A minibinder along the strand of a bacterial deaminase

A phenylalanine stands in the middle of our site, on a beta strand that runs from an arginine through a row of hydrophobic residues. The target is a bacterial reactive intermediate/imine deaminase, and we approach it with a 93-residue minibinder. All the structures and binding outcomes we discuss come from computation, and none has been measured.

Here is the target: MARPGSSGLARVILFLSGQIGNVPGTRQLADTGIAGQTRQALDNITAVLTSAGSSLDRAVKCTVFLADIKDYAAMNIVYATYFPKDPPARSMVAGSGLALGARVEIECLAVAGS

And here is the starting binder: SDRVGLPLSDNVEIVLFALDGDGLEVDARWRAPSPDAAPPPDAVMVEIDELSPDRWELRFRFRTADGRTERVLVRVRRDGPDRFTPTIVSRSQ

The predicted pose of the binder on its target:
Amino acid sequence: MARPGSSGLARVILFLSGQIGNVPGTRQLADTGIAGQTRQALDNITAVLTSAGSSLDRAVKCTVFLADIKDYAAMNIVYATYFPKDPPARSMVAGSGLALGARVEIECLAVAGS
Amino acid sequence: SDRVGLPLSDNVEIVLFALDGDGLEVDARWRAPSPDAAPPPDAVMVEIDELSPDRWELRFRFRTADGRTERVLVRVRRDGPDRFTPTIVSRSQ
Repeated sequence: MARPGSSGLARVILFLSGQIGNVPGTRQLADTGIAGQTRQALDNITAVLTSAGSSLDRAVKCTVFLADIKDYAAMNIVYATYFPKDPPARSMVAGSGLALGARVEIECLAVAGS
Repeated sequence: SDRVGLPLSDNVEIVLFALDGDGLEVDARWRAPSPDAAPPPDAVMVEIDELSPDRWELRFRFRTADGRTERVLVRVRRDGPDRFTPTIVSRSQ
């Protein structure tokens, strides 16, 4: 039921916290390598989006943080497999000091149900 | 580009700004309590309800550091082309 004073149109936006490649519910990275960590981070993002009534194909922007810029190519090989069509806008930042010594952290913004 | 920051909790801050002078855009940031903390497997959700060209209600839902789900209602008034005044109206679990 629409709320009083509403135009009847509302936007629902999900701002995901940055996800690293940890085993869900633990402080343990699922893999020591960049490819495995990228897969797990994106799987974690997918799980958060699904639980909130969204999906990875509804992501509109993601920011990738790398501990080491040298990991970019290997990260990107995996990343591209999760966005086969119409990938979200992407920014990339390289630096040091990611949580739990992770090699990658990914933060996404997505839209959700109406 | 005038941006208005509003902390909702120790770990969640929102930022309000105009896009192309007409609408309200919302950004939200989650901050770990320390550099060594794992990010929570969670999201800040906002429902943005435009009541008029100058008034919005924002309904936020997020998990706090202690694991509770928090809901915050923020009303936003436009005071100028790029100026917004947010008010936290209520907070509940």

That phenylalanine is the target's Phe15. In the starting model, the binder's fourth strand lies antiparallel to the target's strand, with binder Asp42, Val44, Val46 and Ile48 making backbone hydrogen bonds to target Ser17, Phe15, Ile13 and Arg11, respectively. The binder's third strand and the following loop add contacts alongside. Every mutation is made in the binder, and each candidate is compared with the working design, the best we have so far.

1. With A43R and E50R in place, the binder plausibly binds the target far worse. On the fourth strand, Ala43 rests against target Leu16, while Glu50 grazes the loop from Gly5 to Ser7. The candidate has no reliable pose. A long, charged arginine may fit poorly beside Leu16, but we cannot separate the two mutations, and we keep neither.

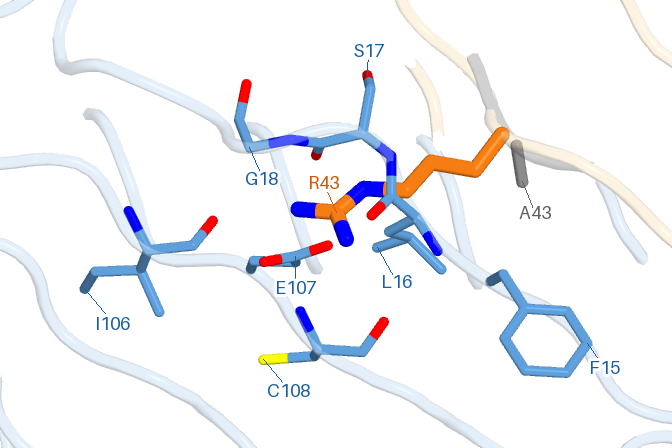
A43R laid onto the earlier pose near target Phe15, Leu16 and Ser17, with the old side chain gray, the new one orange and target residues blue. In every panel, a dashed line is a polar contact in that particular model; the text follows the consensus of the predictions, so the two can differ.

2. Against the target, the L51S form is predicted to perform far worse than the working design. Leu51, late in the fourth strand, only brushes target Gly5 and Ser6, and with serine the complex becomes uncertain. So light a contact hardly explains the loss; perhaps the leucine supports the binder's own fold. It stays.

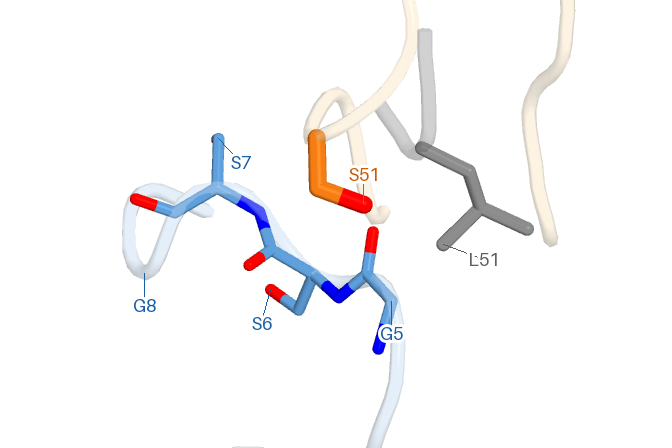
L51S laid onto the earlier pose, beside target Gly5 through Gly8.

3. The pair D27Y and P41S is likely a large setback. Asp27, on the third strand, skims target Phe15, and Pro41, in the loop, skims target Gln19 and Val48. We might imagine tyrosine stacking on Phe15, but no dependable pose emerges. Losing proline could loosen the loop, though either mutation may be responsible. We drop both.

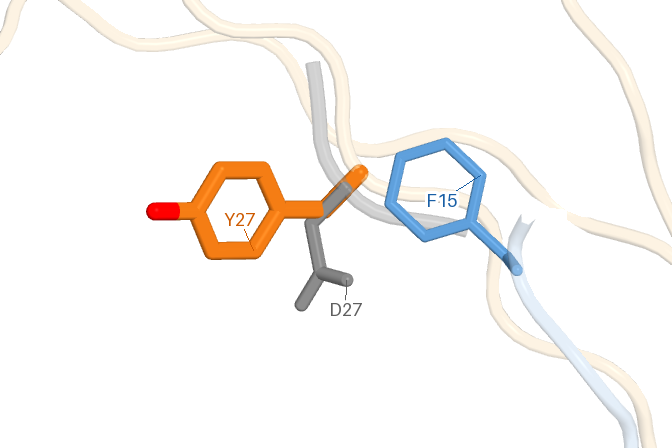
D27Y laid onto the earlier pose, next to target Phe15.

4. Now, when it comes to E50A, predicted binding gets much worse. Glu50 has only a glancing contact with target Gly5, Ser6 and Ser7, yet trimming it to alanine leaves the binder without a convincing placement. The contacts do not tell us why, and we keep glutamate.

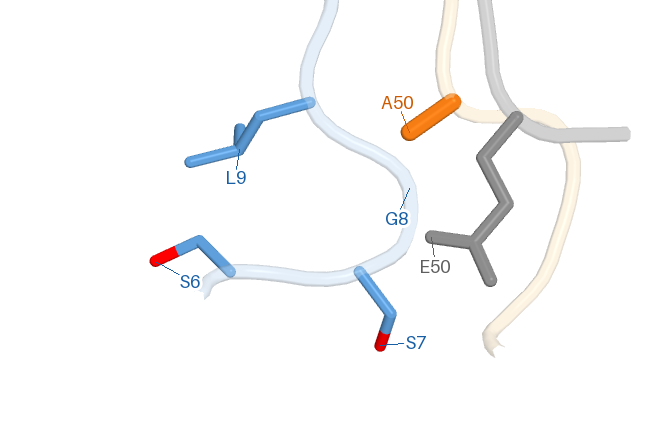
E50A, with target Ser6 through Leu9.

5. If we apply V26L, binding is expected to drop sharply. Val26 sits on the third strand at the fringe of target Phe15, and the leucine version finds no settled pose. Beta-branched valine generally suits a strand better than leucine, which could matter here. Valine remains.

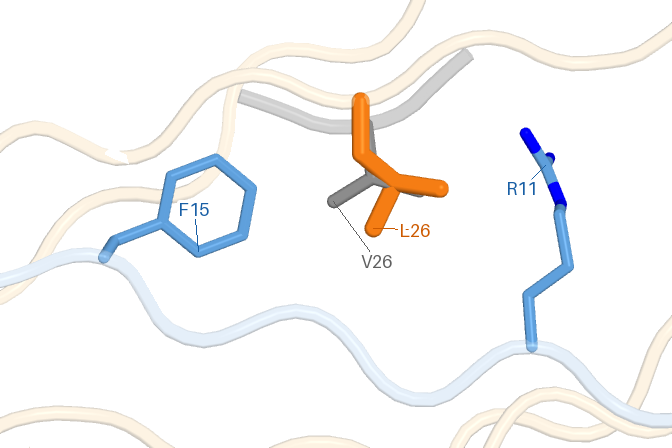
V26L laid onto the earlier pose, near target Arg11 and Phe15.

6. With E25H and A28Q, the binder plausibly binds much less well. Both lie on the third strand, Glu25 just reaching target Arg11 and Ala28 sitting against Phe15. We have no trustworthy complex to inspect. Histidine removes a negative charge near the arginine, and glutamine brings polar bulk to the aromatic ring; either could hurt. Both are discarded.

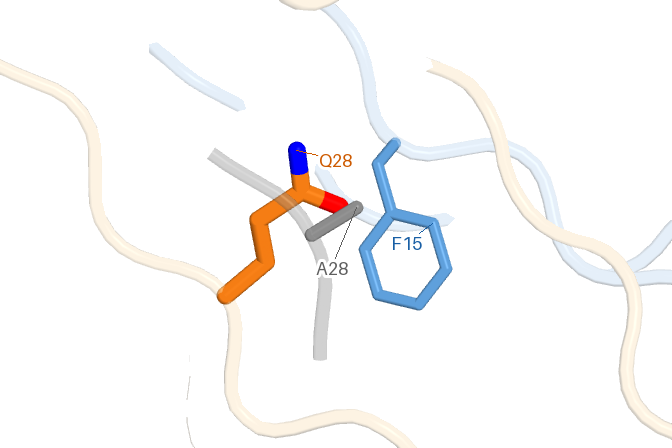
A28Q laid onto the earlier pose, beside target Phe15.

7. The V46Q form performs far below the working design in the prediction. Val46 is central to the paired strand, bonding through its backbone to target Ile13 while its side chain nestles against Ile13 and Phe15. With glutamine, the pose is no longer assured. Presumably a polar amide is a poor partner for that greasy surface, so we retain valine.

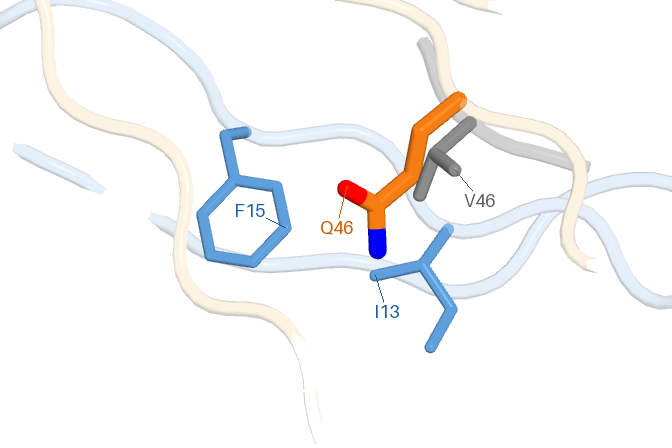
V46Q, with target Ile13 and Phe15.

8. E25L is likely a major step backward. Glu25 lies just within reach of target Arg11, and leucine yields no credible pose. This time the mutation stands alone, so we can suspect that even a loosely placed negative charge is useful near that arginine. Glutamate stays.

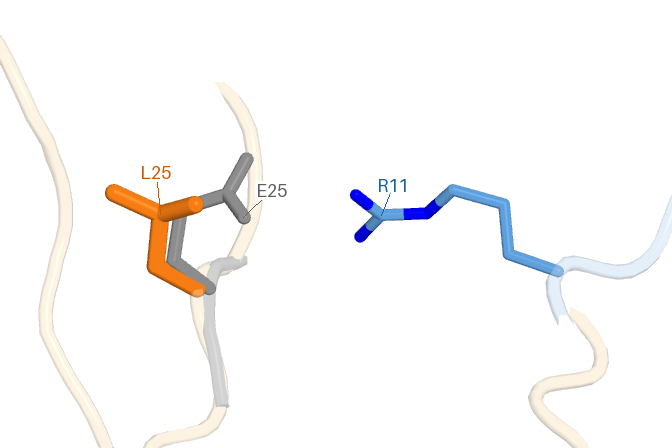
E25L laid onto the earlier pose, near target Arg11.

9. As for E25K with M45R, modelled binding gets far worse. Lysine reverses the charge near target Arg11, and arginine replaces a fourth-strand methionine that lies across target Val12 and Leu14. The binder's position is left unresolved. Given the sensitivity at position 25, lysine may be enough to explain this, and we learn little about Arg45 itself. We leave this candidate behind.

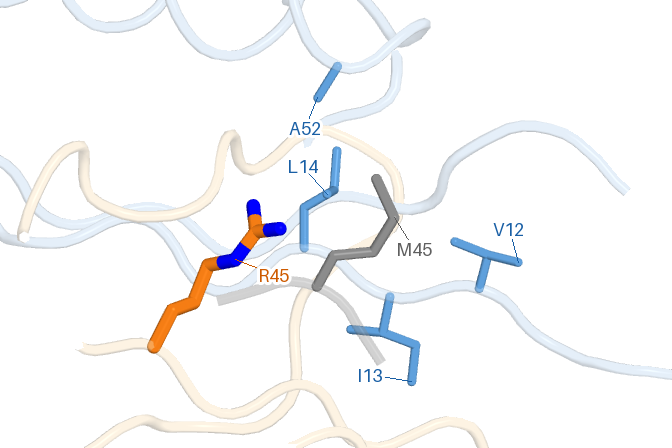
M45R laid onto the earlier pose, with target Val12, Ile13, Leu14 and Ala52.

10. If V46Y and L51R are applied, predicted binding falls steeply. We exchange the compact valine on target Ile13 and Phe15 for a large ring, and the leucine near Gly5 and Ser6 for a charge. No firm pose results. Crowding at position 46 is plausible, but each position has already proved sensitive alone. Neither mutation goes forward.

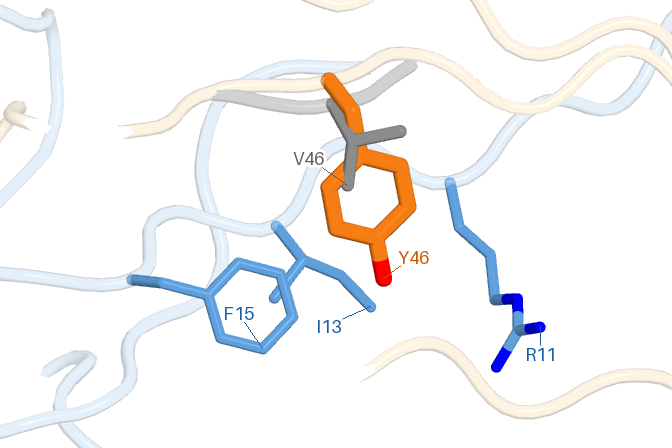
V46Y laid onto the earlier pose, among target Arg11, Ile13 and Phe15.

11. With D27V and W30H in place, the binder plausibly binds far more weakly. On the third strand, Asp27 grazes target Phe15 and Trp30 leans on Ser17. The candidate cannot be placed with confidence, so we cannot say whether the hydrophobic valine or the more polar histidine is the trouble. The working design is unchanged.

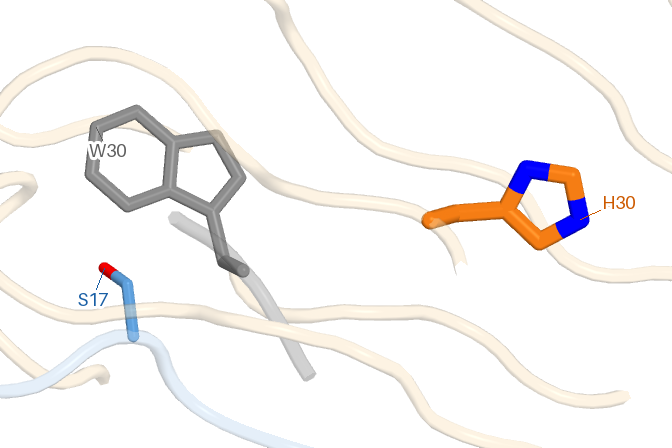
W30H laid onto the earlier pose, beside target Ser17.

12. The form carrying E25R and P39L is computed to do much worse than the working design. Arginine puts a positive charge near target Arg11, while leucine replaces a loop proline resting on target Gly18 and Ile20. The docking becomes doubtful. Charge repulsion would fit what we have seen at position 25, although a floppier loop might contribute. We set both aside.

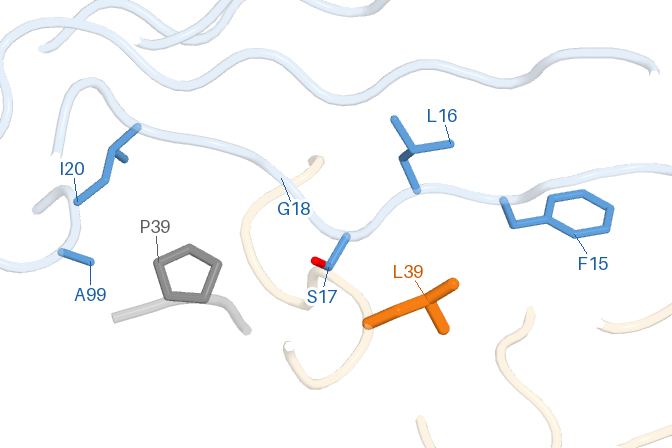
P39L laid onto the earlier pose, with target residues including Gly18, Ile20 and Ala99.

13. P35Y is likely a severe setback. Pro35, in the loop after the third strand, scarcely meets target Ala99, and the tyrosine version has no secure pose. That faint contact explains little; the proline may matter more for the loop's shape. We keep it.

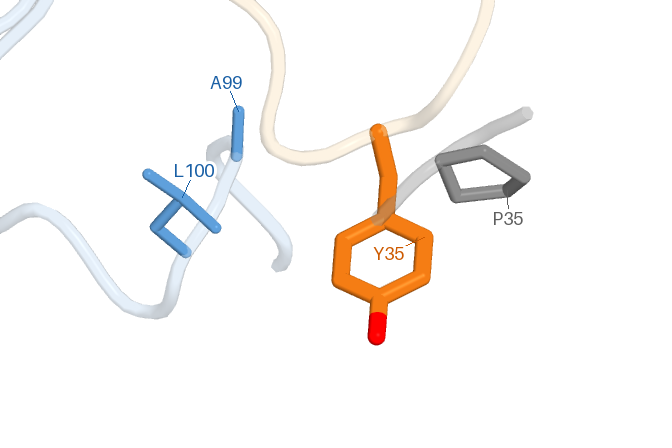
P35Y laid onto the earlier pose, near target Ala99 and Leu100.

14. When it comes to W30P, predicted binding gets far better. Tryptophan at this end of the third strand touches target Ser17, whereas proline lies against Phe15, Leu16 and Ser17. Nearby, a backbone hydrogen bond to Ser17 passes from binder Pro40 to Pro41. The compact, nonpolar ring seems to let this corner settle against the target's strand, and its rigidity may help shape the adjoining loop. This becomes our working design.

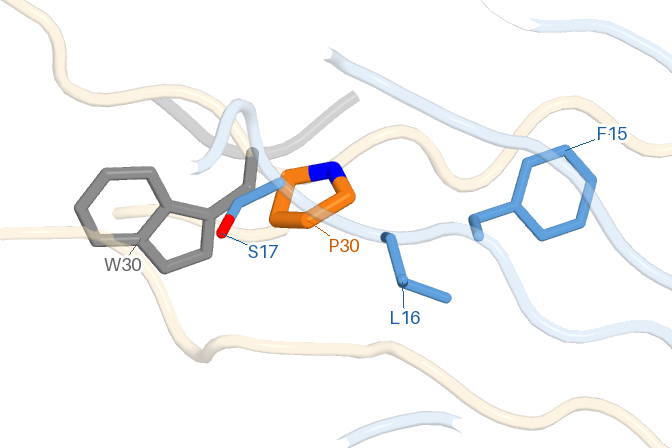
W30P, with target Phe15, Leu16 and Ser17.

15. If we add A43V and M45R, binding is expected to go up. Where Ala43 meets only target Leu16, valine reaches Leu14, Leu16 and Val48. Arg45 keeps methionine's contacts with Val12 and Leu14, presumably through its hydrocarbon stem, but loses target Ala52. Binder Ile48 gains contact with Ile13, while Pro30 leaves Leu16 and Asp42 gives up a hydrogen bond to Ser17, though their backbones stay paired. Fuller hydrophobic packing by valine is an attractive explanation, but neither mutation is tested alone. We carry both forward, along with W30P.

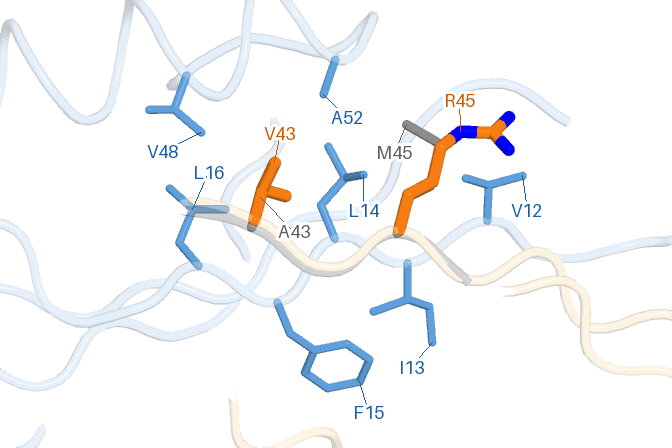
A43V and M45R, with target Val12 through Leu16, Val48 and Ala52.

16. With E50Q in place, the binder plausibly binds about the same. The faint touch of Glu50 on target Gly5 to Ser7 gives way to no lasting contact, while neighbouring Asp49 comes to rest on target Ala10. The charge at position 50 appears dispensable in this design. Glutamine preserves a length and polarity that alanine lacks, though alanine was tried in the starting design, which clouds the comparison. We stay with glutamate.

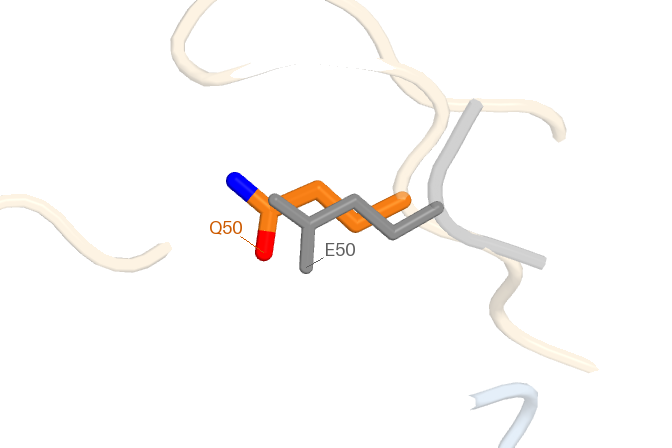
E50Q, with no target residue close enough to be drawn.

17. Against the target, the D27P form is predicted to fare far worse than the working design. Asp27 only skims target Phe15, yet proline leaves no reliable complex. Proline lacks a backbone NH and, at this point within the third strand, may disrupt the binder's sheet. We keep aspartate.

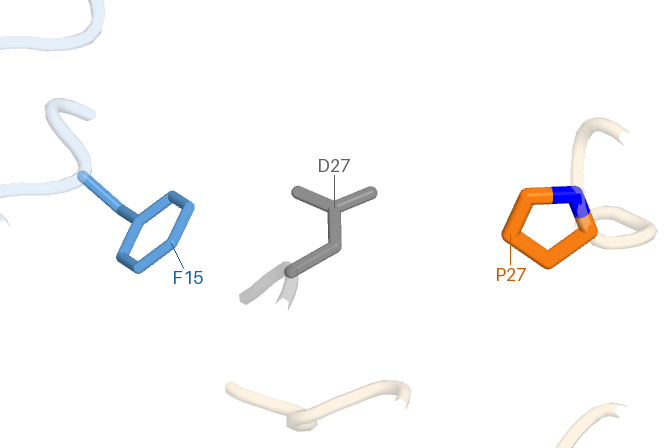
D27P laid onto the earlier pose, next to target Phe15.

Our best design overall is candidate 15, which carries W30P, A43V and M45R. It has a confidently modelled interface and is predicted to bind far better than the start.

Here is its sequence: SDRVGLPLSDNVEIVLFALDGDGLEVDARPRAPSPDAAPPPDVVRVEIDELSPDRWELRFRFRTADGRTERVLVRVRRDGPDRFTPTIVSRSQ

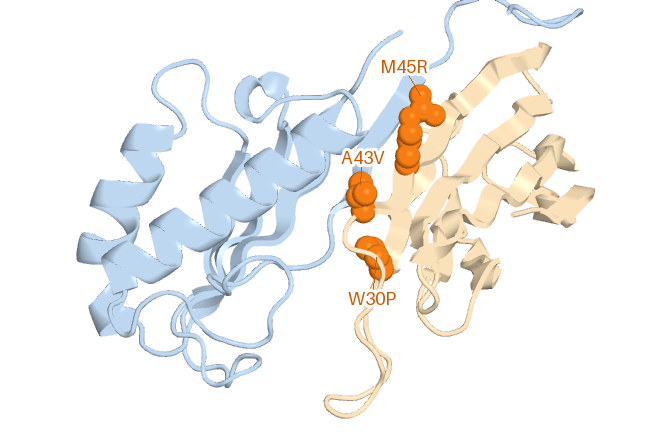
The final complex, with the target pale blue, the binder pale orange and the side chains that differ from the start as orange spheres.

So what does this target want? The predictions favor a strand that pairs with its backbone from Arg11 to Ser17, through binder positions 42, 44, 46 and 48. Along that strand they favor beta-branched hydrophobic side chains: Val43 against target Leu14, Leu16 and Val48, Val46 against Ile13 and Phe15, and Ile48 against Arg11 and Ile13. Position 45, over target Val12 and Leu14, accepts the long side chain of methionine or, alongside Val43, arginine. Around Phe15, the favored binder residues are small and nonpolar, with Ala28 and above all Pro30, the clearest gain from a single mutation.

At the edges, the final model pairs opposite charges, binder Glu25 with target Arg11 and binder Arg31 with target Glu107. Binder Arg59 still sits near the like charge of target Arg3, a possible weakness that no candidate tests.

The predictions argue against losing the acid at position 25, putting a polar side chain at 46, or placing proline at 27. They also cast doubt on large side chains at 43 and 46, although those appear only in paired mutations. And they favor keeping binder Val26, Pro35 and Leu51, and a long polar residue at 50, reminding us that a residue can hardly touch the target and still matter to the predicted complex.